# Fitting a minibinder to nattectin

The binder covers two neighbouring surfaces of the galactose-specific lectin nattectin from Musca: a helix with exposed aromatic side chains, and a stretch of loops that mixes small hydrophobic residues with polar ones. The binder itself has 64 residues and three helices.

Target sequence: MTFTWKVSILFVALVVFGGAGDETSASVVISPRSLGLTVVLGEKQYYVGVSQKVNWFQANYICAARGMSLTAIESEAENENISNYLFANHIDNAGFWISGSDLAAHRQYTWLSSGANFNYTQWTKGQPPTNANNRNHCVSTNNKFEWTSSSCTSEQFFICSRATEPACGAKGSCRYTYNQF

Starting binder: MKIDLDMIPKKDRKKFREALKKFIEAYDAGKFDDMDDIMEEYKDILSFKEMLALLQIFVKYLKQ

The predicted pose of the binder on its target:
Amino acid sequence: MTFTWKVSILFVALVVFGGAGDETSASVVISPRSLGLTVVLGEKQYYVGVSQKVNWFQANYICAARGMSLTAIESEAENENISNYLFANHIDNAGFWISGSDLAAHRQYTWLSSGANFNYTQWTKGQPPTNANNRNHCVSTNNKFEWTSSSCTSEQFFICSRATEPACGAKGSCRYTYNQF
Amino acid sequence: MKIDLDMIPKKDRKKFREALKKFIEAYDAGKFDDMDDIMEEYKDILSFKEMLALLQIFVKYLKQ
């Protein structure tokens, strides 16, 4: 099987990374069109950003620029589907930002994308942190696709998602609405 | 930028607008550690729902 990647790898990242040459300080330009993998798994379309590591705030920017959100993972089946996809594409040995955080209230984890509190979880052993001096508030995955709370300013790859559009053509038009803040 | 604050209680709108402005300015300046500190600063000033709304409105700002 030779079609496991659908990657436009060729030149976009190089153009966006225009030189940090002699005339500019070393600053990173964050491109909303960075290279990544796109897949439909179940009822969602995912974008897996693997060209650049970014912090959690920047990952939100990149997902939003694509008309998506950092993904929420709301079931074991969803977690397994994403994990299996990453493994099949040999990108599972990395950390990925997802939309979870307790930034709004410490130790109260919510999915930023939907505003929902966590129900299903897949925390790695010893997570999430419970100590009063904890500075790790943003949720990322590890190489077993288990969740950890990390510093929101740490740089990692990321996963965006959006709901798939319903099939069109039977009734003429299709609309999705996101009604939650 | 115009932001619809109808969901924010009137008594909190000044503080909410102040927090959101600081948050956006820190992001635009690349001062990401400051964004974390802003969340700490306001966690006892704004309600949980207001803090969550701040983050969600910030993401909507980024789409522009």

Every structure and outcome here is a computed prediction, and none has been tested in the lab. Each trial mutates the binder and compares it with the reference, the best design up to that point.

## The target's loops and the binder's helices 2 and 3

Problem: In helix 3, the binder's Leu55 rests against the target's Leu103 and Leu112. What does L55R do?

Solution: It is predicted to diminish binding sharply, and the variant has no reliable placement on the target. A charged side chain probably sits poorly against two leucines. The starting design remains the reference.

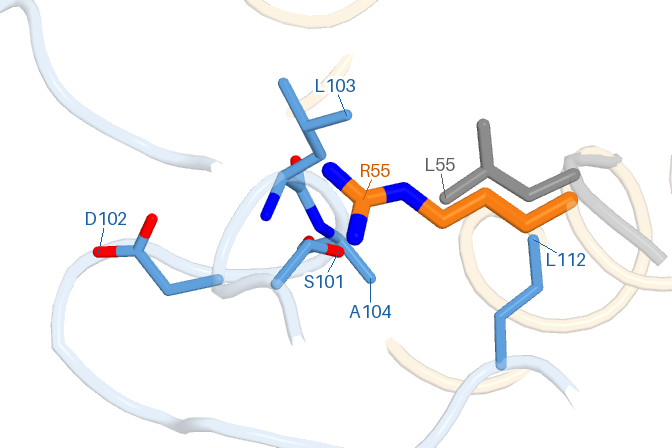
L55R overlaid on the reference pose near the target's Leu103 and Leu112, with the old side chain gray, the new one orange and target residues blue. Here and below, any dashes link polar atoms that lie close in one sampled model; the discussion ignores those that don't recur across predictions.

Problem: The binder's Phe48, also in helix 3, lies on the target's Ala104, Ala105, Gln108 and Thr110. How does F48K fare?

Solution: The variant is expected to be a much stronger binder and becomes the reference. Lys48 keeps the first three contacts and adds hydrogen bonds to the target's Gln108 and Asn117. Lysine likely suits this half-polar site because its carbon chain packs while its tip donates hydrogen bonds, which phenylalanine cannot do.

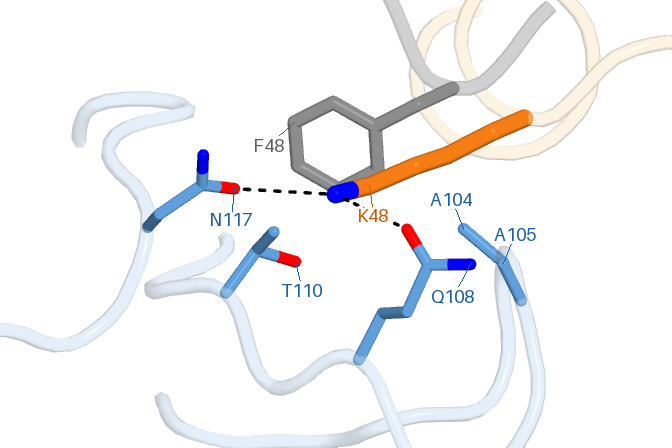
F48K beside the target's Ala104, Ala105, Gln108 and Asn117.

Problem: The binder's Ile45, in helix 2, has no lasting contact with the target. Does I45K matter?

Solution: It is predicted to diminish binding and is dropped. Lys45 makes no lasting contact either, so the interface offers no explanation. The isoleucine may help support the binder's own fold.

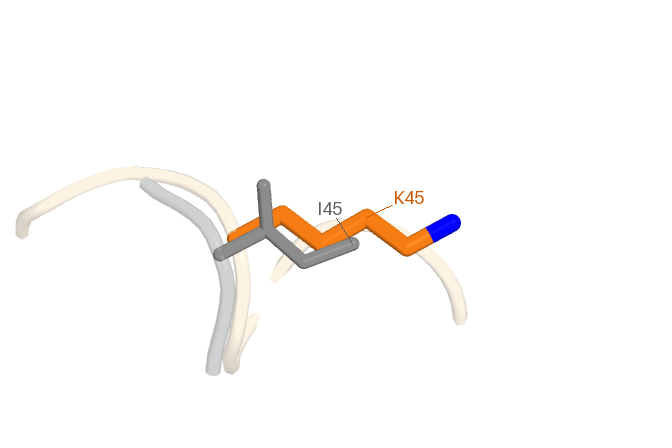
I45K, with no target residue close enough to draw.

## The target's Phe57 and the adjoining loops

Problem: Met35, in the binder's helix 2, leans on the target's Phe57. What happens with M35Y?

Solution: Expect a much weaker binder, so Met35 stays. Tyr35 still meets Phe57, but the binder shifts. Its Tyr27 leaves Phe57 and its Phe32 leaves the target's Asn55 and Gln58, while its Phe58 and Lys63 find new contacts. A rigid ring may not fit where flexible methionine does.

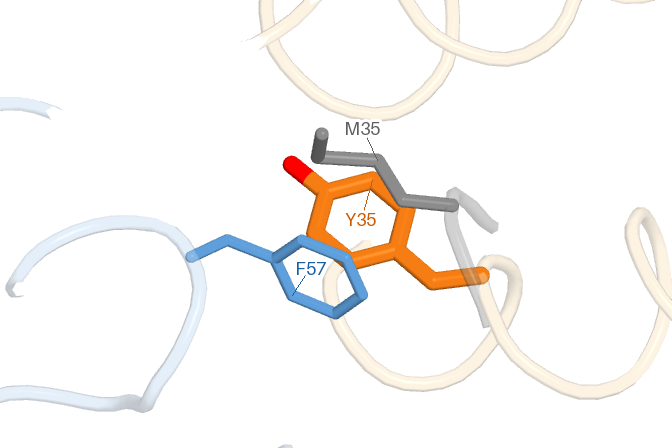
M35Y next to the target's Phe57.

Problem: In the binder's helix 3, Leu55 touches the target's Leu103 and Leu112, and Leu62 touches its Tyr61. What do L55M and L62I do together?

Solution: The pair is predicted to diminish binding greatly and is discarded. Met55 holds only Leu103, while Ile62 keeps Tyr61 and adds the target's Phe57. The binder's Phe32 and Lys43 also lose contacts. Leucine's branched shape may matter at position 55, though this trial cannot separate the mutations.

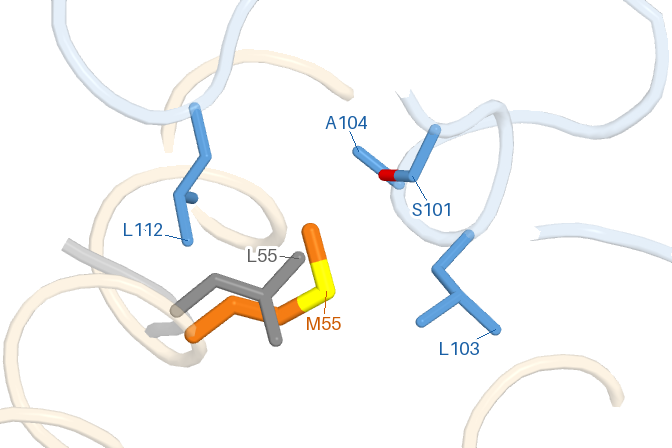
L55M near the target's Leu103, Ala104 and Leu112.

Problem: The binder's Met35 contacts the target's Phe57, and its Lys48 hydrogen-bonds to the target's Gln108 and Asn117. What follows from M35Q with K48Y?

Solution: This design is expected to be a far weaker binder, with no dependable pose, and the reference stands. Glutamine brings a polar group to an aromatic surface, and tyrosine returns a ring to position 48. Either could be responsible.

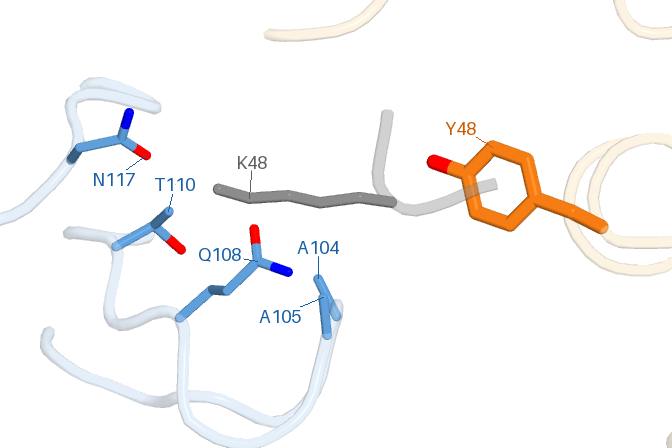
K48Y overlaid on the reference pose near the target's Ala105, Gln108 and Asn117.

## Around the target's aromatic helix

Problem: Phe32, in the binder's helix 2, covers the target's Asn55 and Gln58, while Lys60 in helix 3 has no stable partner. How do F32I and K60E fare?

Solution: They are predicted to diminish binding substantially, and neither is kept. Ile32 touches the target's Asn55 and Thr153 but not Gln58, and Glu60 finds no partner. The binder's Tyr27 also loses the target's Phe57. The missing ring is a plausible cause, but so is the charge reversal.

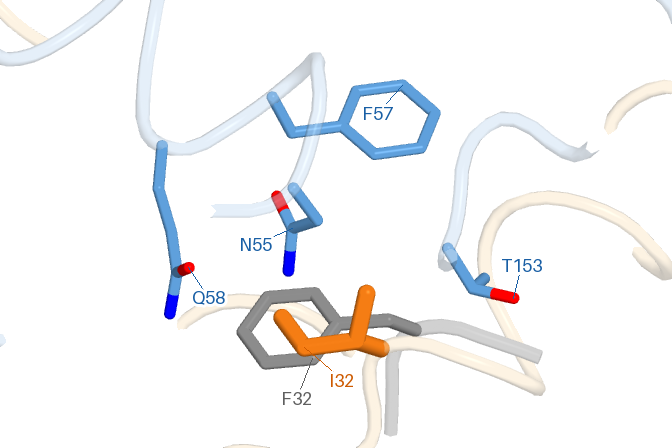
F32I among the target's Asn55, Phe57, Gln58 and Thr153.

Problem: Tyr27, in the binder's helix 1, sits on the target's Phe57 and Tyr61, and Phe32 sits on the target's Asn55 and Gln58. What about Y27L with F32L?

Solution: A much weaker binder is expected, so both rings stay. Leu27 makes no consistent contact, Leu32 retains only Gln58, and the binder's Phe23 comes away from Phe57. The leucines probably lack the reach and flat faces to cover this patch.

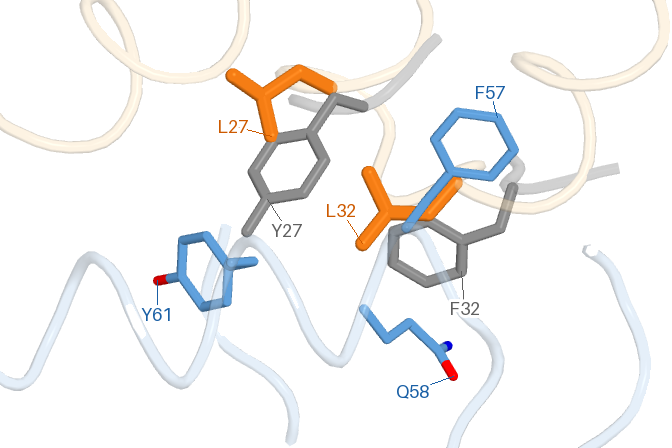
Y27L and F32L by the target's Phe57, Gln58 and Tyr61, with the old binder overlaid on the new pose.

Problem: The binder's Leu55 touches the target's Leu103 and Leu112, and its Gln56 hydrogen-bonds to the backbone of Leu112. What do L55W and Q56I do?

Solution: Together they are predicted to diminish binding severely, leaving no trustworthy pose, and are dropped. Tryptophan may be too bulky here, and isoleucine's side chain cannot form the hydrogen bond.

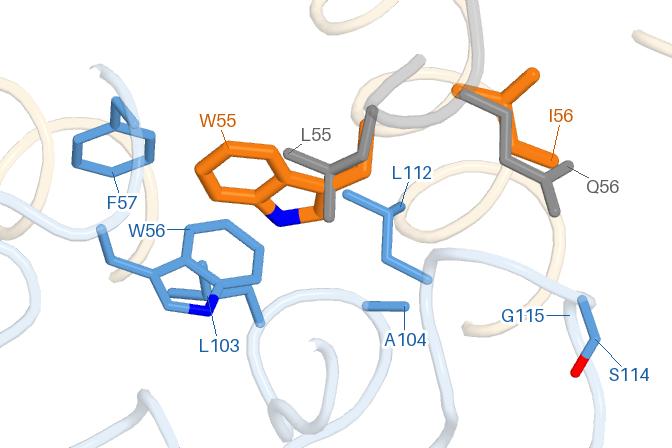
L55W and Q56I near the target's Phe57, Leu103 and Leu112.

Problem: Phe23, in the binder's helix 1, rests on the target's Phe57, and the binder's Lys60 has no regular contact. What is the effect of F23H plus K60R?

Solution: The variant is expected to be a much weaker binder and is set aside. His23 loses hold of Phe57, and Arg60 only grazes the target's Phe181. A smaller, more polar ring may pack less well, although the mutations are not tested apart.

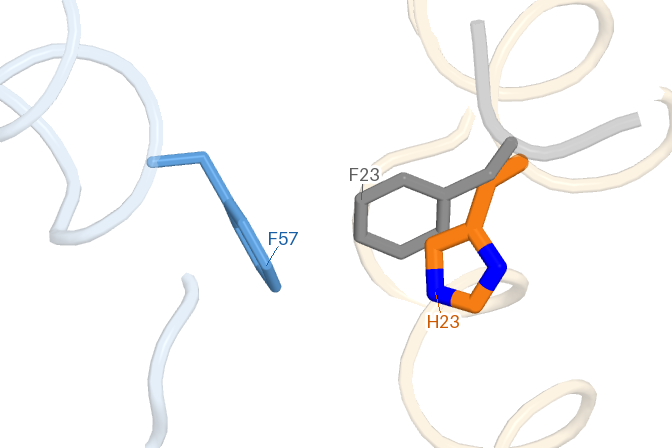
F23H beside the target's Phe57.

Problem: The binder's Tyr27 contacts the target's Phe57 and Tyr61, and its Leu62 contacts Tyr61 too. How does Y27F with L62I compare?

Solution: This pair is predicted to boost binding, and both mutations enter the reference. Phe27 keeps both aromatic partners, packs against the target's Trp5 and hydrogen-bonds to it through the backbone. The binder's Asp28 gains a salt bridge to the target's Lys6, and Ile62 stays on Tyr61. Losing the hydroxyl may let Trp5 settle closer, but neither mutation can take sole credit.

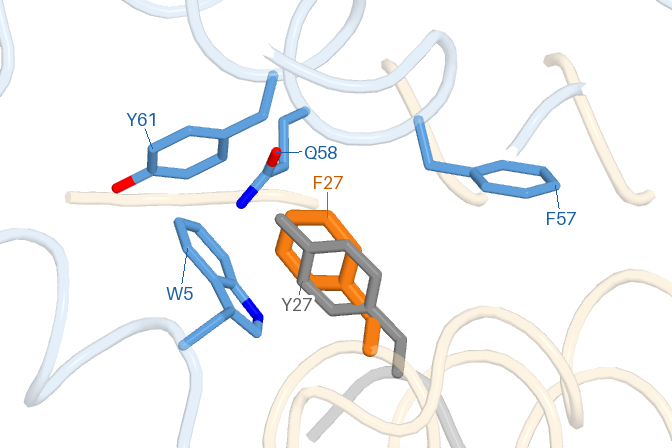
Y27F among the target's Trp5, Phe57, Gln58 and Tyr61.

Problem: The binder's Phe27 now meets the target's Trp5, Phe57 and Tyr61, while its Phe32 meets Trp5, Asn55 and Gln58. What do F27V and F32L do?

Solution: They are predicted to diminish binding heavily and are not carried forward. Val27 merely brushes Tyr61, and Leu32 lies on Phe57, Gln58 and Tyr61 as the binder shifts. Some new contacts form, but the salt bridges to the target's Lys6 and Arg135 disappear. The two rings likely help set the binder's orientation.

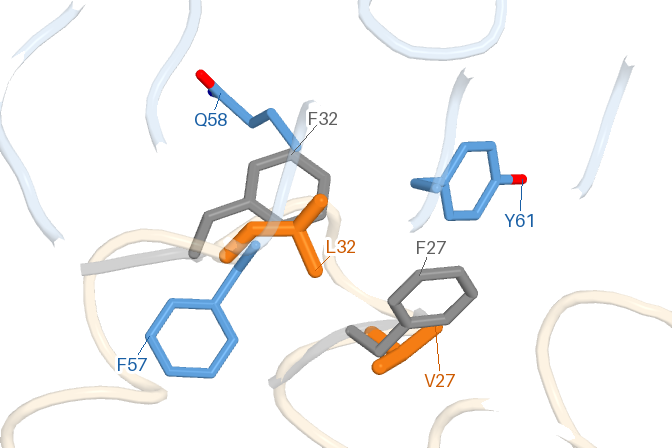
F27V and F32L by the target's Phe57, Gln58 and Tyr61, with the old binder overlaid on the new pose.

## The polar edges of the interface

Problem: Lys43, in the binder's helix 2, touches the target's His106. The binder's Lys48 lies on the target's Ala104 and Ala105 and hydrogen-bonds to Gln108 and Asn117. What happens with K43R and K48R?

Solution: The result is expected to be a stronger binder and becomes the reference. Arg43 spreads over the target's Ala104, Ala105 and His106 and hydrogen-bonds to the backbone of Leu103. Arg48 gives up Ala104 but keeps both hydrogen bonds. Arginine's reach and multiple donors may suit this loop, though the share of each mutation is unknown.

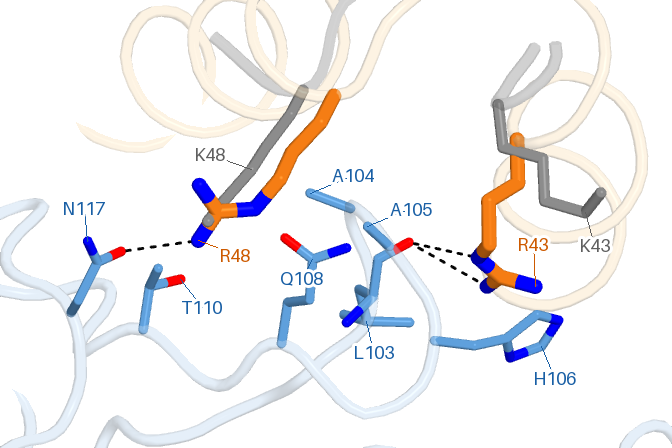
K43R and K48R along the target's Leu103, Ala105, His106, Gln108 and Asn117.

Problem: The binder's Arg43 bonds to the backbone of the target's Leu103 and covers Ala104 through His106. What does R43H change?

Solution: Predicted binding is about the same, so Arg43 stays. His43 touches only His106, but the binder's Glu40 and Asp33 regain hydrogen bonds to the target's His106 and Thr153, respectively. These may compensate, or arginine's extra contacts may count for little.

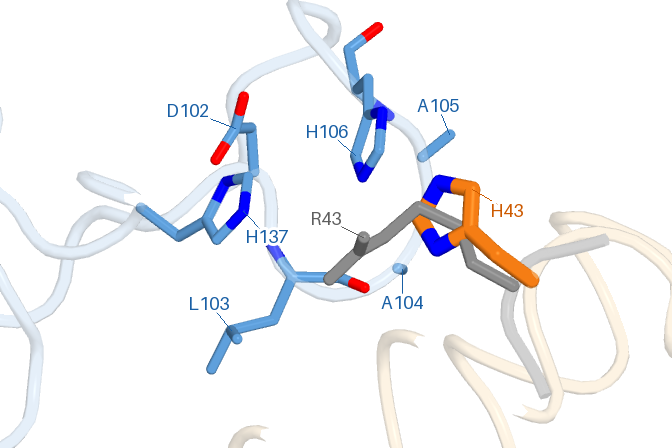
R43H near the target's Leu103, Ala104, Ala105 and His106.

Problem: The binder's Phe32 contacts the target's Trp5, Asn55, Phe57 and Gln58, and its Leu52 in helix 3 contacts the target's Ala104 and Thr110. How do F32Y and L52I fare?

Solution: They are predicted to diminish binding and are dropped. Tyr32 gains a hydrogen bond to Gln58, but both it and the binder's Phe27 lose Trp5, and Ile52 only skims its partners. Either change in packing could outweigh the new bond.

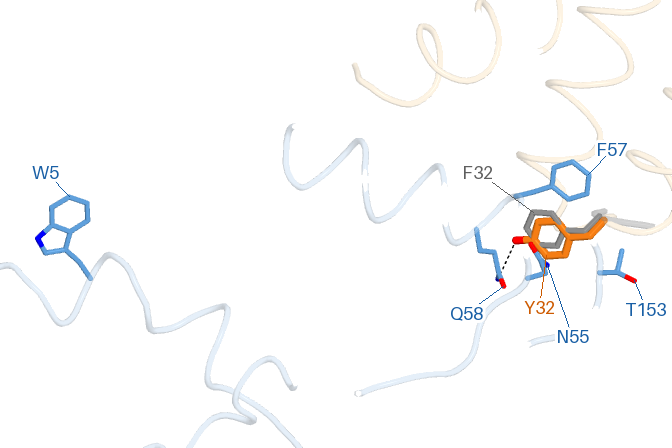
F32Y among the target's Trp5, Asn55, Phe57 and Gln58.

## What nattectin wants from a binder

The best design carries Y27F, K43R, F48R and L62I, and is expected to be a much stronger binder than the starting design.

Final binder: MKIDLDMIPKKDRKKFREALKKFIEAFDAGKFDDMDDIMEEYRDILSRKEMLALLQIFVKYIKQ

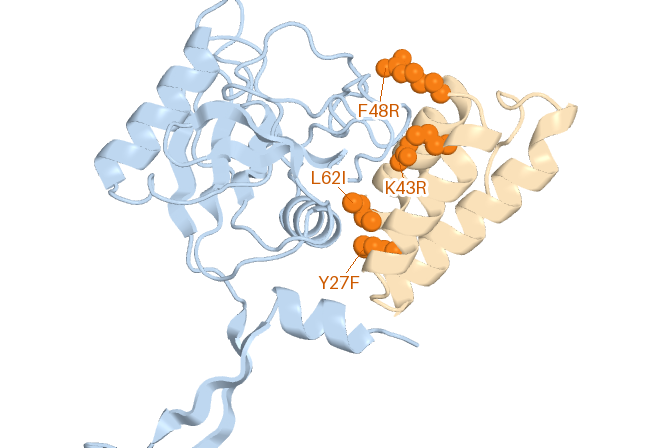
The final complex, with the target pale blue, the binder pale orange and the side chains that differ from the start as orange spheres.

The predictions favor a hydrophobic cluster over the target's Trp5, Phe57 and Tyr61, with phenylalanine at binder positions 23, 27 and 32, flexible methionine at 35, and isoleucine or leucine at 62. Around it, the binder's Asp28 pairs with the target's Lys6, and its Asp36, Asp37 and Glu40 pair with the target's Arg135.

At the loops, the clearest preference is for lysine or arginine at binder position 48, reaching the target's Gln108 and Asn117. Position 43 accepts arginine or histidine. The predictions also favor keeping the binder's Ile45 and Leu55, although neither shows a steady target contact in the final complex.

They argue against a ring at position 48, tyrosine at 35, and a charge at 45 or 55. With less certainty, since those mutations come in pairs, they also warn against trading the binder's interface rings for smaller side chains.